Nanobody edits at a polar site on a DUF866 domain protein

This site on a DUF866 domain protein mixes charged loops with exposed aromatic and aliphatic side chains. A binder must cover the nonpolar patches while replacing the hydrogen bonds that nearby polar groups make with water. All structures and binding outcomes here are computed predictions, not measurements.

Target sequence: MLSLILSAELTGVTGLRPQDSEEDPYYYTFKVQCTSCRETHPNWVSFNRFEQHEIPGSRGEANFVWKCRLCQKTHSASILAAPTAYADDEKRKGKKVIDLDCRGLEFTEFKPDGDWEAKGVESSTAFTGIDLADGEWYDYDEKAGDEVAIKEIAWDVKRA

Starting nanobody: QVQLQESGGGLVQPGGSLRLSCAASGFTFDDYAMNWVRQAPGEGREWVSSIDDFGDLKYYADSVKGRFTIARDNVKNTLYLLMDSLKSDDTAVYYCARGPDYGFTRRLDRFSWGQGTQVTVSS

In silico complex, binder last:
């Protein structure tokens, strides 16, 4: 079991999470490596937690299925639960976003492509369409009358 | 520019066979999963089949399992759909569609696609 870990400094916002629903799923973007042969896929791969694909030679399904060209083995990963929100009181402590049930592969790097959301700490002002690609984000909370920010963003993929 | 051009459609009797082709250009073909999608008259688009970048993993809609075969030729940058035991319900415009990356998705709004080729199955 691997976990995607987020640490960040939140100012004026809380509940940072991917915009993720069955109607509009978040696509997680990773670098992937075969644990047997250490072959790394040349490009980023992406998948969501809702779509299931059959695993060849099995009755099982997974969100991500990959056949390593070097060893010819079929590998898989699944996201079993909705993402966990990152709160403003975490103070840059690393917290899990998702758990990844990985079989024969591991993810070595994460890229926060796609839309994120958060809300004002006291105001509950909704912030959507948050782009984290540059490692920081700034906005203004009209109801609170103050600037908000997400900074010092760091990602890690660790054994749970 | 992504360019996908389907061919090989036509009129065929029930129980017949047909082979669709899709010529791909404007992108690195073997970096992407490829898909067939169809649209019957007055209907929404329906996913038919997907194939991974190397042609090793293949997936089919239940309505076509055992009758259709997806294949690709990465030397010729061509995607194929071999259709056997055709039924009147298979009548549709068939589209070649590129996925967003190596991964599989059935989210049609994530595809780039071609102009389509008409398949008509009638007695």
């Amino acid at each position: 079991m691997l976990s995607l870990i987020l640490s960040a400094e939140l100012t004026g916002v809380t509940g940072l999470r991917p915009q993720d629903s069955e109607e509009d799923p978040y696509y997680y973007t990773f670098k992937v490596q075969c644990t047997s042969c250490r072959e790394t896929h040349p490009n980023w791969v992406s998948f969501n937690r809702f779509e299931q694909h059959e695993i060849p030679g099995s009755r099982g399904e997974a969100n991500f299925v990959w056949k390593c060209r070097l060893c010819q083995k079929t590998h898989s990963a699944s996201i079993l639960a909705a993402p966990t929100a990152y709160a403003d009181d975490e103070k840059r402590k690393g917290k899990k976003v998702i758990d990844l049930d990985c079989r024969g592969l591991e993810f070595t790097e994460f890229k926060p492509d796609g839309d994120w959301e958060a809300k004002g700490v006291e105001s509950s002002t909704a912030f959507t369409g948050i782009d984290l690609a540059d490692g920081e984000w700034y906005d203004y909370d009209e109801k609170a009358g103050d600037e908000v920010a997400i900074k010092e963003i760091a990602w890690d993929v660790k054994r749970a | 520019q992504v360019q996908l051009q389907e061919s090989g459609g036509g009129l065929v009797q029930p129980g017949g066979s047909l082979r669709l082709s899709c010529a791909a250009s404007g992108f690195t073909f073997d970096d992407y999963a490829m898909n067939w999608v169809r649209q019957a008259p007055g209907e929404g688009r329906e996913w038919v089949s997907s194939i991974d970048d190397f042609g090793d993993l293949k997936y089919y809609a239940d309505s076509v399992k055992g009758r259709f075969t997806i294949a690709r030729d990465n030397v010729k940058n061509t995607l194929y759909l071999l259709m056997d035991s055709l039924k009147s319900d298979d009548t549709a415009v068939y589209y070649c569609a590129r996925g967003p990356d190596y991964g599989f998705t059935r989210r049609l709004d994530r595809f780039s696609w071609g102009q389509g080729t008409q398949v008509t199955v009638s007695s």

Numbering is sequential along each chain. Edited residues always belong to the binder, and their contact partners to the target. Initially, CDR2 lies against target Val65 to Arg69, and CDR3 reaches target Tyr27 and Glu51. Each trial is compared with the best design so far, called the working design.

In trial 1, the predicted outcome of glutamate in place of Asp53 and tryptophan in place of Tyr59 is a loss of engagement. Glu53 gains a hydrogen bond to target His41. Trp59 still bonds to the Glu54 backbone but trades packing against His53 and Glu54 for Val65, possibly a poor exchange.

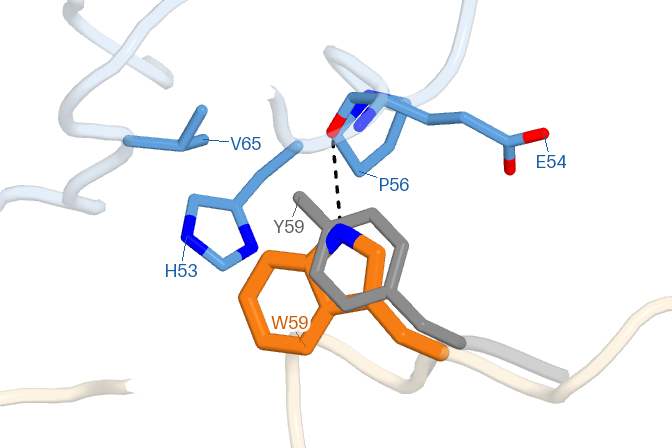
Tryptophan (orange) in place of Tyr59 (gray), near target His53, Glu54 and Val65 (blue). Here and below, any dashes link polar atoms that lie close in one sampled model; the discussion ignores those that don't recur across predictions.

Should trial 2's isoleucine in place of Phe104 and serine in place of Thr105 be adopted, the target is expected to be held more weakly. Phe104 rests on target His53 and bonds to it through its backbone, while Thr105 hydrogen-bonds to Tyr27 and Glu51. The smaller replacements only graze these partners.

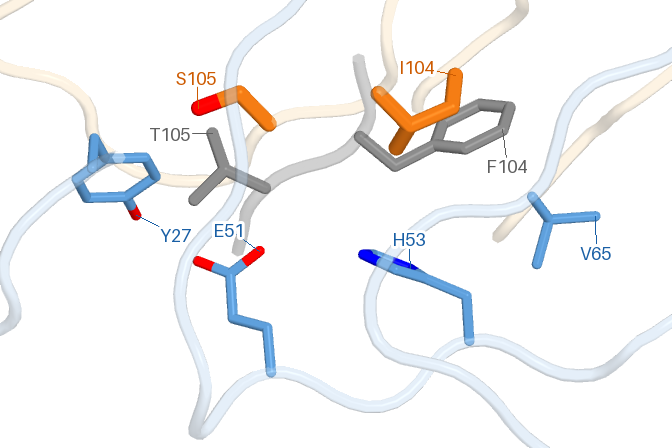
Isoleucine and serine in place of Phe104 and Thr105, near target Tyr27, Glu51 and His53.

Trial 3 sets asparagine in place of Leu57 and glutamine in place of Arg106 against the working design, and predicted binding is far worse. The variant cannot be placed reliably. Leu57 normally fits against target Pro56, Val65, Trp66 and Lys67, a largely nonpolar surface that probably suits an amide poorly.

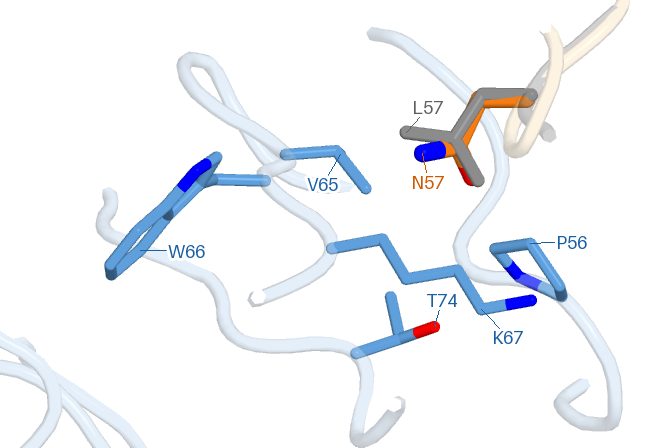
Asparagine in place of Leu57, overlaid on the earlier pose near target Pro56, Val65 and Trp66.

Under trial 4's isoleucine in place of Asp53, glutamate in place of Asp101 and lysine in place of Arg106, the modelled interaction is strongly disfavoured. Position 101 loses its hydrogen bond to target Ser46, Ile53 only brushes His41 and Asn43, and binder Leu57 leaves Trp66. Lys106 preserves the backbone bond to Glu51.

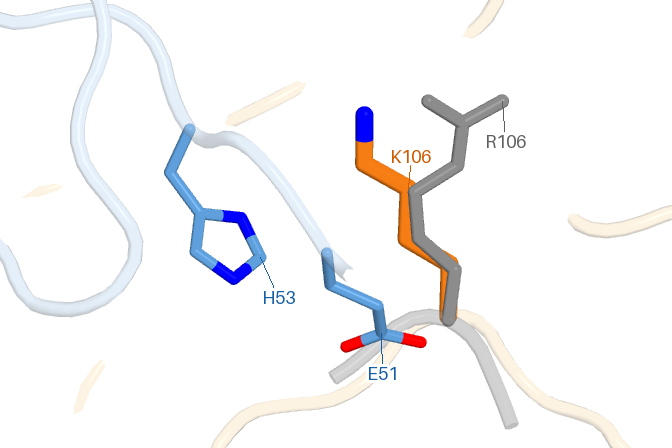
Lysine in place of Arg106, near target Glu51 and His53.

In trial 5, the computed outcome of lysine in place of Asp53 and isoleucine in place of Leu57 is a large loss. Lys53 bonds to target His41, but binder Tyr102 loses that partner. Ile57 keeps Val65 and Lys67 while missing Pro56 and Trp66, suggesting that shape matters here as well as hydrophobicity.

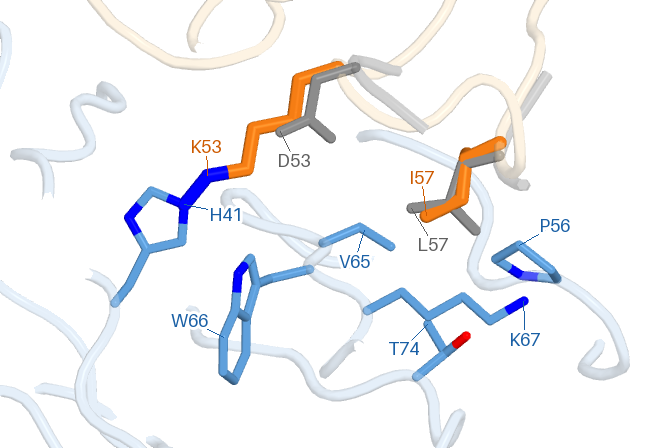
Lysine and isoleucine in place of Asp53 and Leu57, near target His41, Val65 and Lys67.

Should trial 6's arginine in place of Asp53, glycine in place of Tyr102 and glutamate in place of Thr105 be adopted, the predicted hold is far weaker. No dependable pose emerges. Arginine near target Arg69 and glutamate near Glu51 may be repelled, and glycine removes the ring that meets His41.

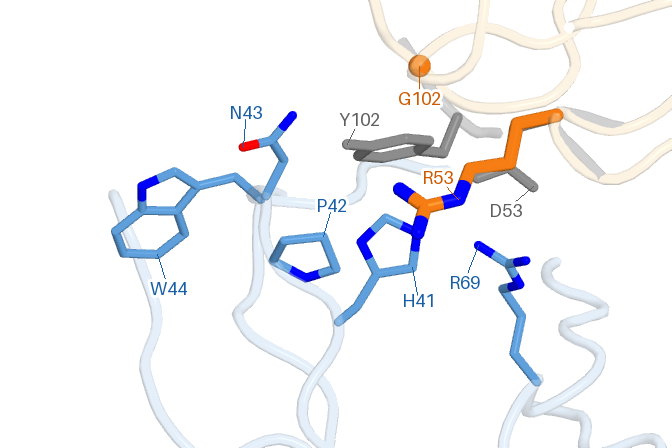
Arginine and glycine in place of Asp53 and Tyr102, overlaid on the earlier pose near target His41 and Arg69.

Trial 7 compares lysine in place of Arg106 and tyrosine in place of Arg107 with the working design, and predicted binding is better. Lys106 retains its backbone bond to target Glu51. Tyr107 keeps Pro25, exchanges Tyr27 for Glu51 and hydrogen-bonds to the Glu22 backbone, which may anchor CDR3 to this acidic loop. Binder Asp101 also settles against Val45 and Ser46. Both edits are carried forward.

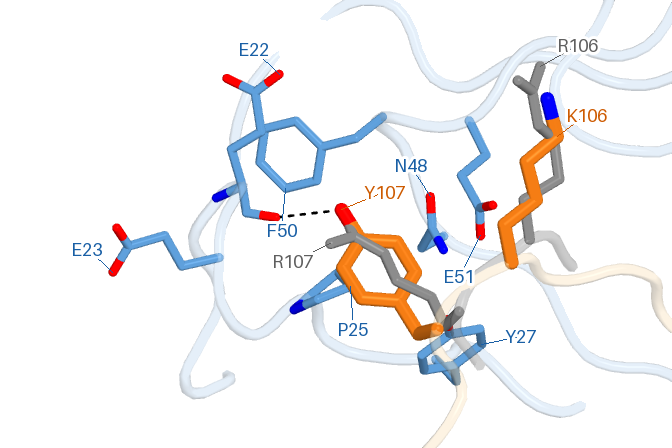
Lysine and tyrosine in place of Arg106 and Arg107, near target Glu22, Pro25 and Glu51.

Under trial 8's glycine in place of Pro100, arginine in place of Lys106 and arginine in place of Tyr107, the computed interaction is disfavoured. Arg107 returns to target Tyr27, abandoning Glu22, Pro25 and Glu51, and Arg106 touches Glu51 without the backbone bond. Position 100 has no stable contact either way, though glycine may loosen the loop.

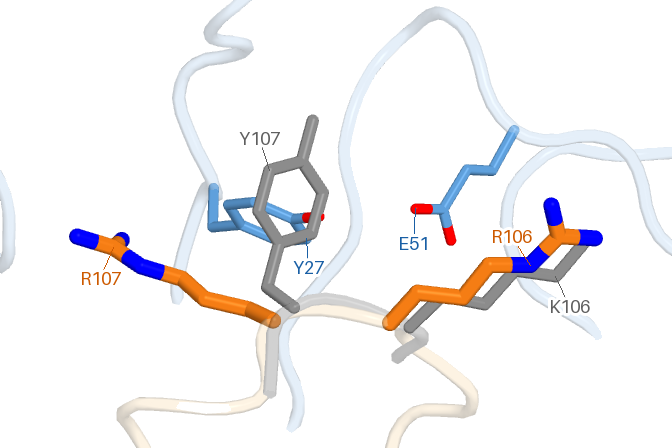
Arginines in place of Lys106 and Tyr107 near target Tyr27 and Glu51, with the old binder overlaid on the new pose.

In trial 9, the predicted outcome of glutamate in place of Phe54 and tryptophans in place of Tyr102 and Thr105 is a large loss. The new glutamate forms a salt bridge with target Arg69. However, Trp102 gives up His41, Trp66 and a bond to the Val65 backbone, and Trp105 lacks threonine's bonds to Tyr27 and Glu51, perhaps being too bulky to fit.

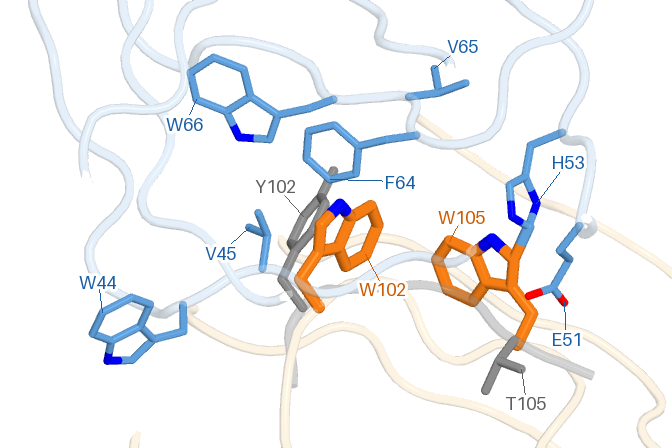
Tryptophans in place of Tyr102 and Thr105, near target Val45, Glu51 and Phe64.

Should trial 10's serine in place of Asp31 and isoleucine in place of Arg110 be adopted, the target is expected to be held far more weakly. Ser31 keeps a backbone bond to target Asn43 without the packing, and Ile110 still meets Tyr27. Elsewhere, binder Asp53 loses its bond to His41 and binder Leu57 leaves Lys67, so the cost may be indirect.

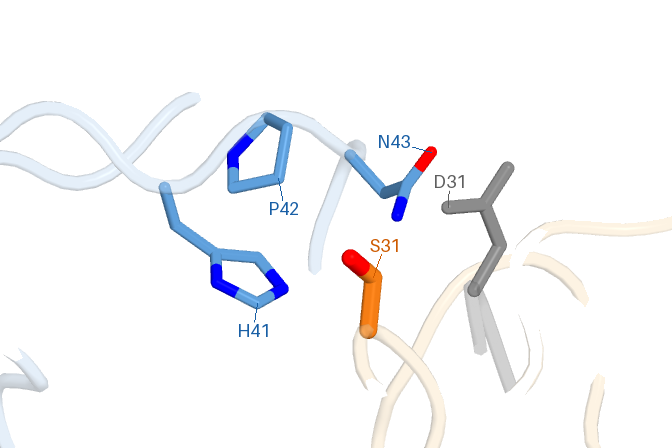
Serine in place of Asp31, near target His41, Pro42 and Asn43.

Trial 11 sets glutamate in place of Gly103 and tryptophan in place of Arg110 against the working design, and computed binding is far worse. The pose is too uncertain to explain why. Glutamate may not fit where glycine skims target Ser46, and tryptophan removes a positive charge beside Tyr27.

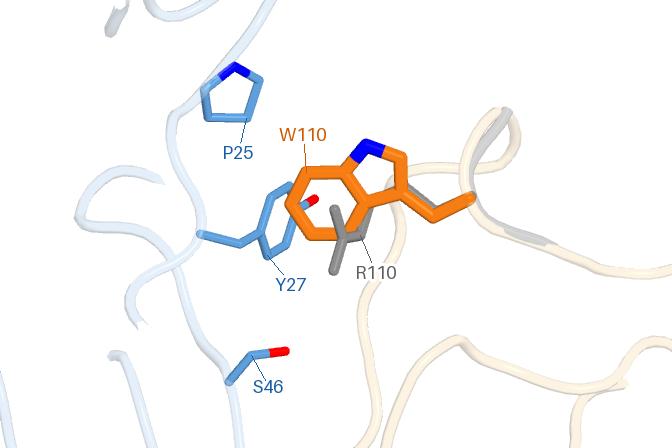
Tryptophan in place of Arg110, overlaid on the earlier pose near target Pro25 and Tyr27.

Under trial 12's glutamate in place of Asp53 and serine in place of Asp56, the predicted interaction is strongly disfavoured. Ser56 loses the salt bridge to target Arg69 and most contact with Lys67. Glu53 leaves His41 to pair with Arg69, and the pose shifts, suggesting that it matters which position supplies the charge.

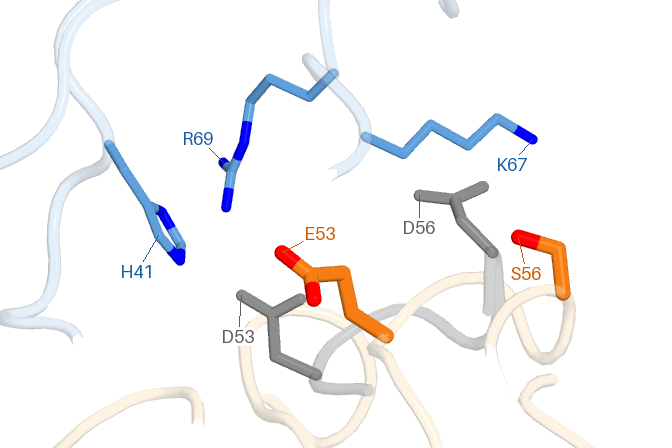
Glutamate and serine in place of Asp53 and Asp56, near target His41, Lys67 and Arg69.

In trial 13, the modelled outcome of lysine in place of Pro100 and threonine in place of Tyr102 is improved engagement. Thr102 exchanges broad aromatic packing for backbone and side-chain hydrogen bonds to target Ser46. Lys100 has no lasting contact, but removing proline may let the loop rearrange. Binder Asp30 and Asp53 gain bonds to Asn43. Both edits join the working design.

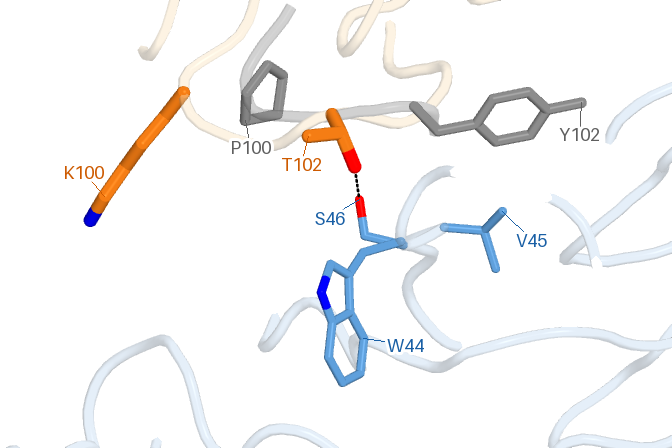
Lysine and threonine in place of Pro100 and Tyr102 near target Trp44, Val45 and Ser46, with the old binder overlaid on the new pose.

Should trial 14's isoleucine in place of Asp56 and arginine in place of Tyr107 be adopted, the predicted hold is far weaker. Arg107 preserves most of tyrosine's contacts. Ile56 still lies against target Lys67 and Arg69 but cannot form the salt bridge, making the lost charge the likelier cause.

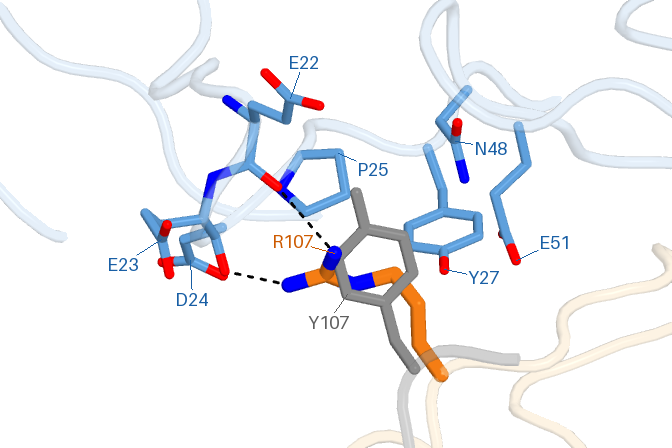
Arginine in place of Tyr107, near target Glu22, Pro25 and Glu51.

Trial 15 compares asparagine in place of Asp31, histidine in place of Phe54 and serine in place of Tyr107 with the working design, and predicted binding is far worse. Asn31 gains packing against target Asn43, but His54 keeps only Arg69, losing His41, Pro42 and Asn43. Ser107 bonds to Tyr27 and Glu51 yet no longer reaches Glu22 or Pro25. The polar gains apparently cannot replace the lost coverage.

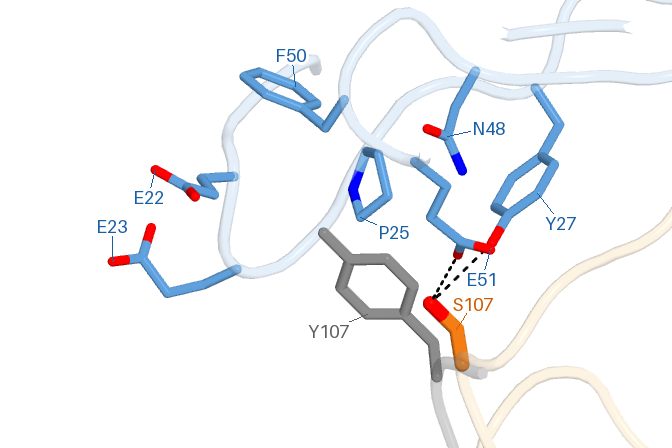
Serine in place of Tyr107, near target Glu22, Pro25, Tyr27 and Glu51.

Under trial 16's tyrosine in place of Asp53, alanine in place of Tyr59 and asparagine in place of Lys106, the computed interaction is strongly disfavoured. Tyr53 reaches target Trp66 and Lys67, but the pose shifts and binder Phe54 leaves His41 and Pro42. Ala59 appears too short to reach His53 and Glu54, while Asn106 retains the backbone bond to Glu51.

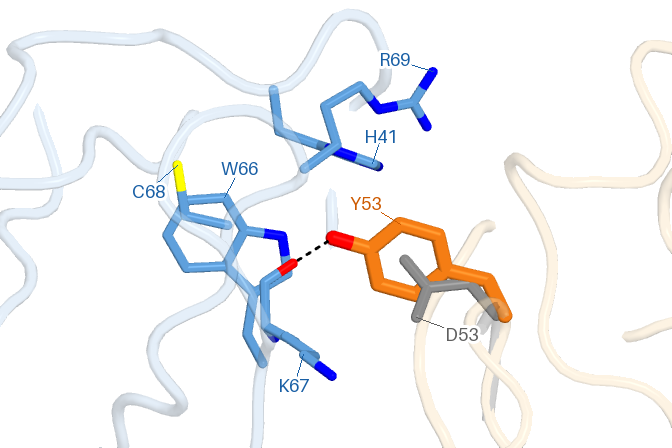
Tyrosine in place of Asp53 near target His41, Trp66 and Arg69, with the old binder overlaid on the new pose.

In trial 17, the predicted outcome of glutamate in place of Asp101, tyrosine in place of Thr102 and arginine in place of Tyr107 is an improvement. The longer Glu101 touches target Ser46 as well as Tyr27. Tyr102 trades the Ser46 bonds for packing against Thr29 and Trp44 and a hydrogen bond to Lys111, while Arg107 keeps the bond to the Glu22 backbone. Glu101 and Arg107 also appear in poorer variants, so their value probably depends on the accompanying residues. All three edits are kept.

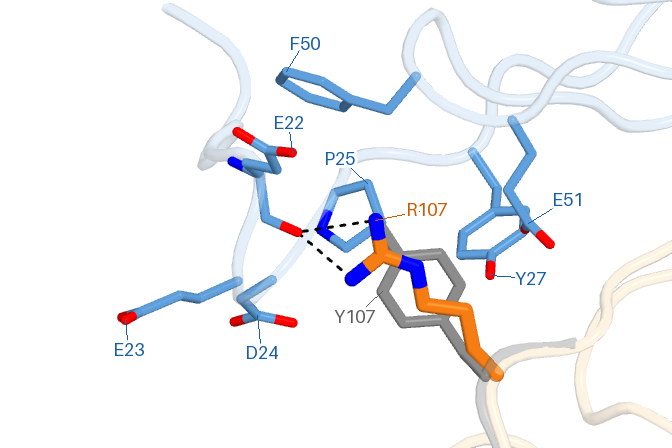
Arginine in place of Tyr107, near target Glu22, Asp24, Pro25 and Glu51.

This design is the best overall, with a confidently modelled interface and far better predicted binding than the start. Its net changes are Lys100, Glu101 and Lys106.

Final nanobody: QVQLQESGGGLVQPGGSLRLSCAASGFTFDDYAMNWVRQAPGEGREWVSSIDDFGDLKYYADSVKGRFTIARDNVKNTLYLLMDSLKSDDTAVYYCARGKEYGFTKRLDRFSWGQGTQVTVSS

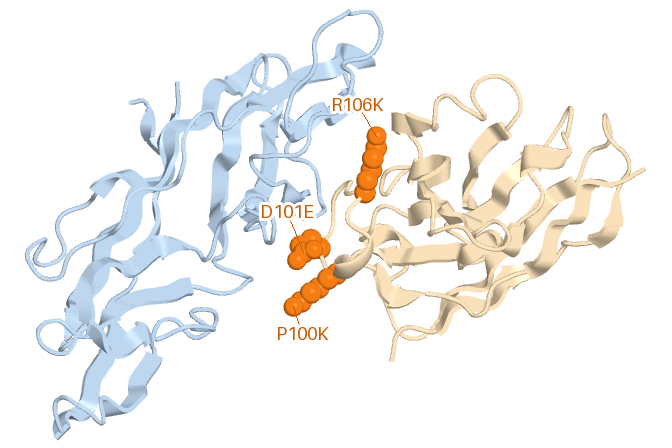
The final complex, with the target pale blue, the binder pale orange and side chains differing from the start as orange spheres.

The predictions favour a CDR2 with short acids at 53 and 56, the former bonding to target His41 and Asn43 and the latter pairing with Arg69. They also favour phenylalanine at 54 over target His41 and Pro42, leucine at 57 against Val65 and Trp66, and tyrosine at 59 beside target His53 and Glu54, with framework Lys65 bridging to that glutamate.

In CDR3, the preferred combination is Lys100, Glu101 and Tyr102, with threonine at 105 linking target Tyr27 and Glu51. Lys106 binds Glu51 through its backbone, a long hydrogen-bond donor at 107 reaches the Glu22 backbone, and Arg110 meets Asp24 and Tyr27. Because the edits come in groups, these individual preferences remain inferences. The predictions argue against replacing the CDR2 acids, shrinking the rings at 54, 59 or 104, and adding bulk at 103 or 105.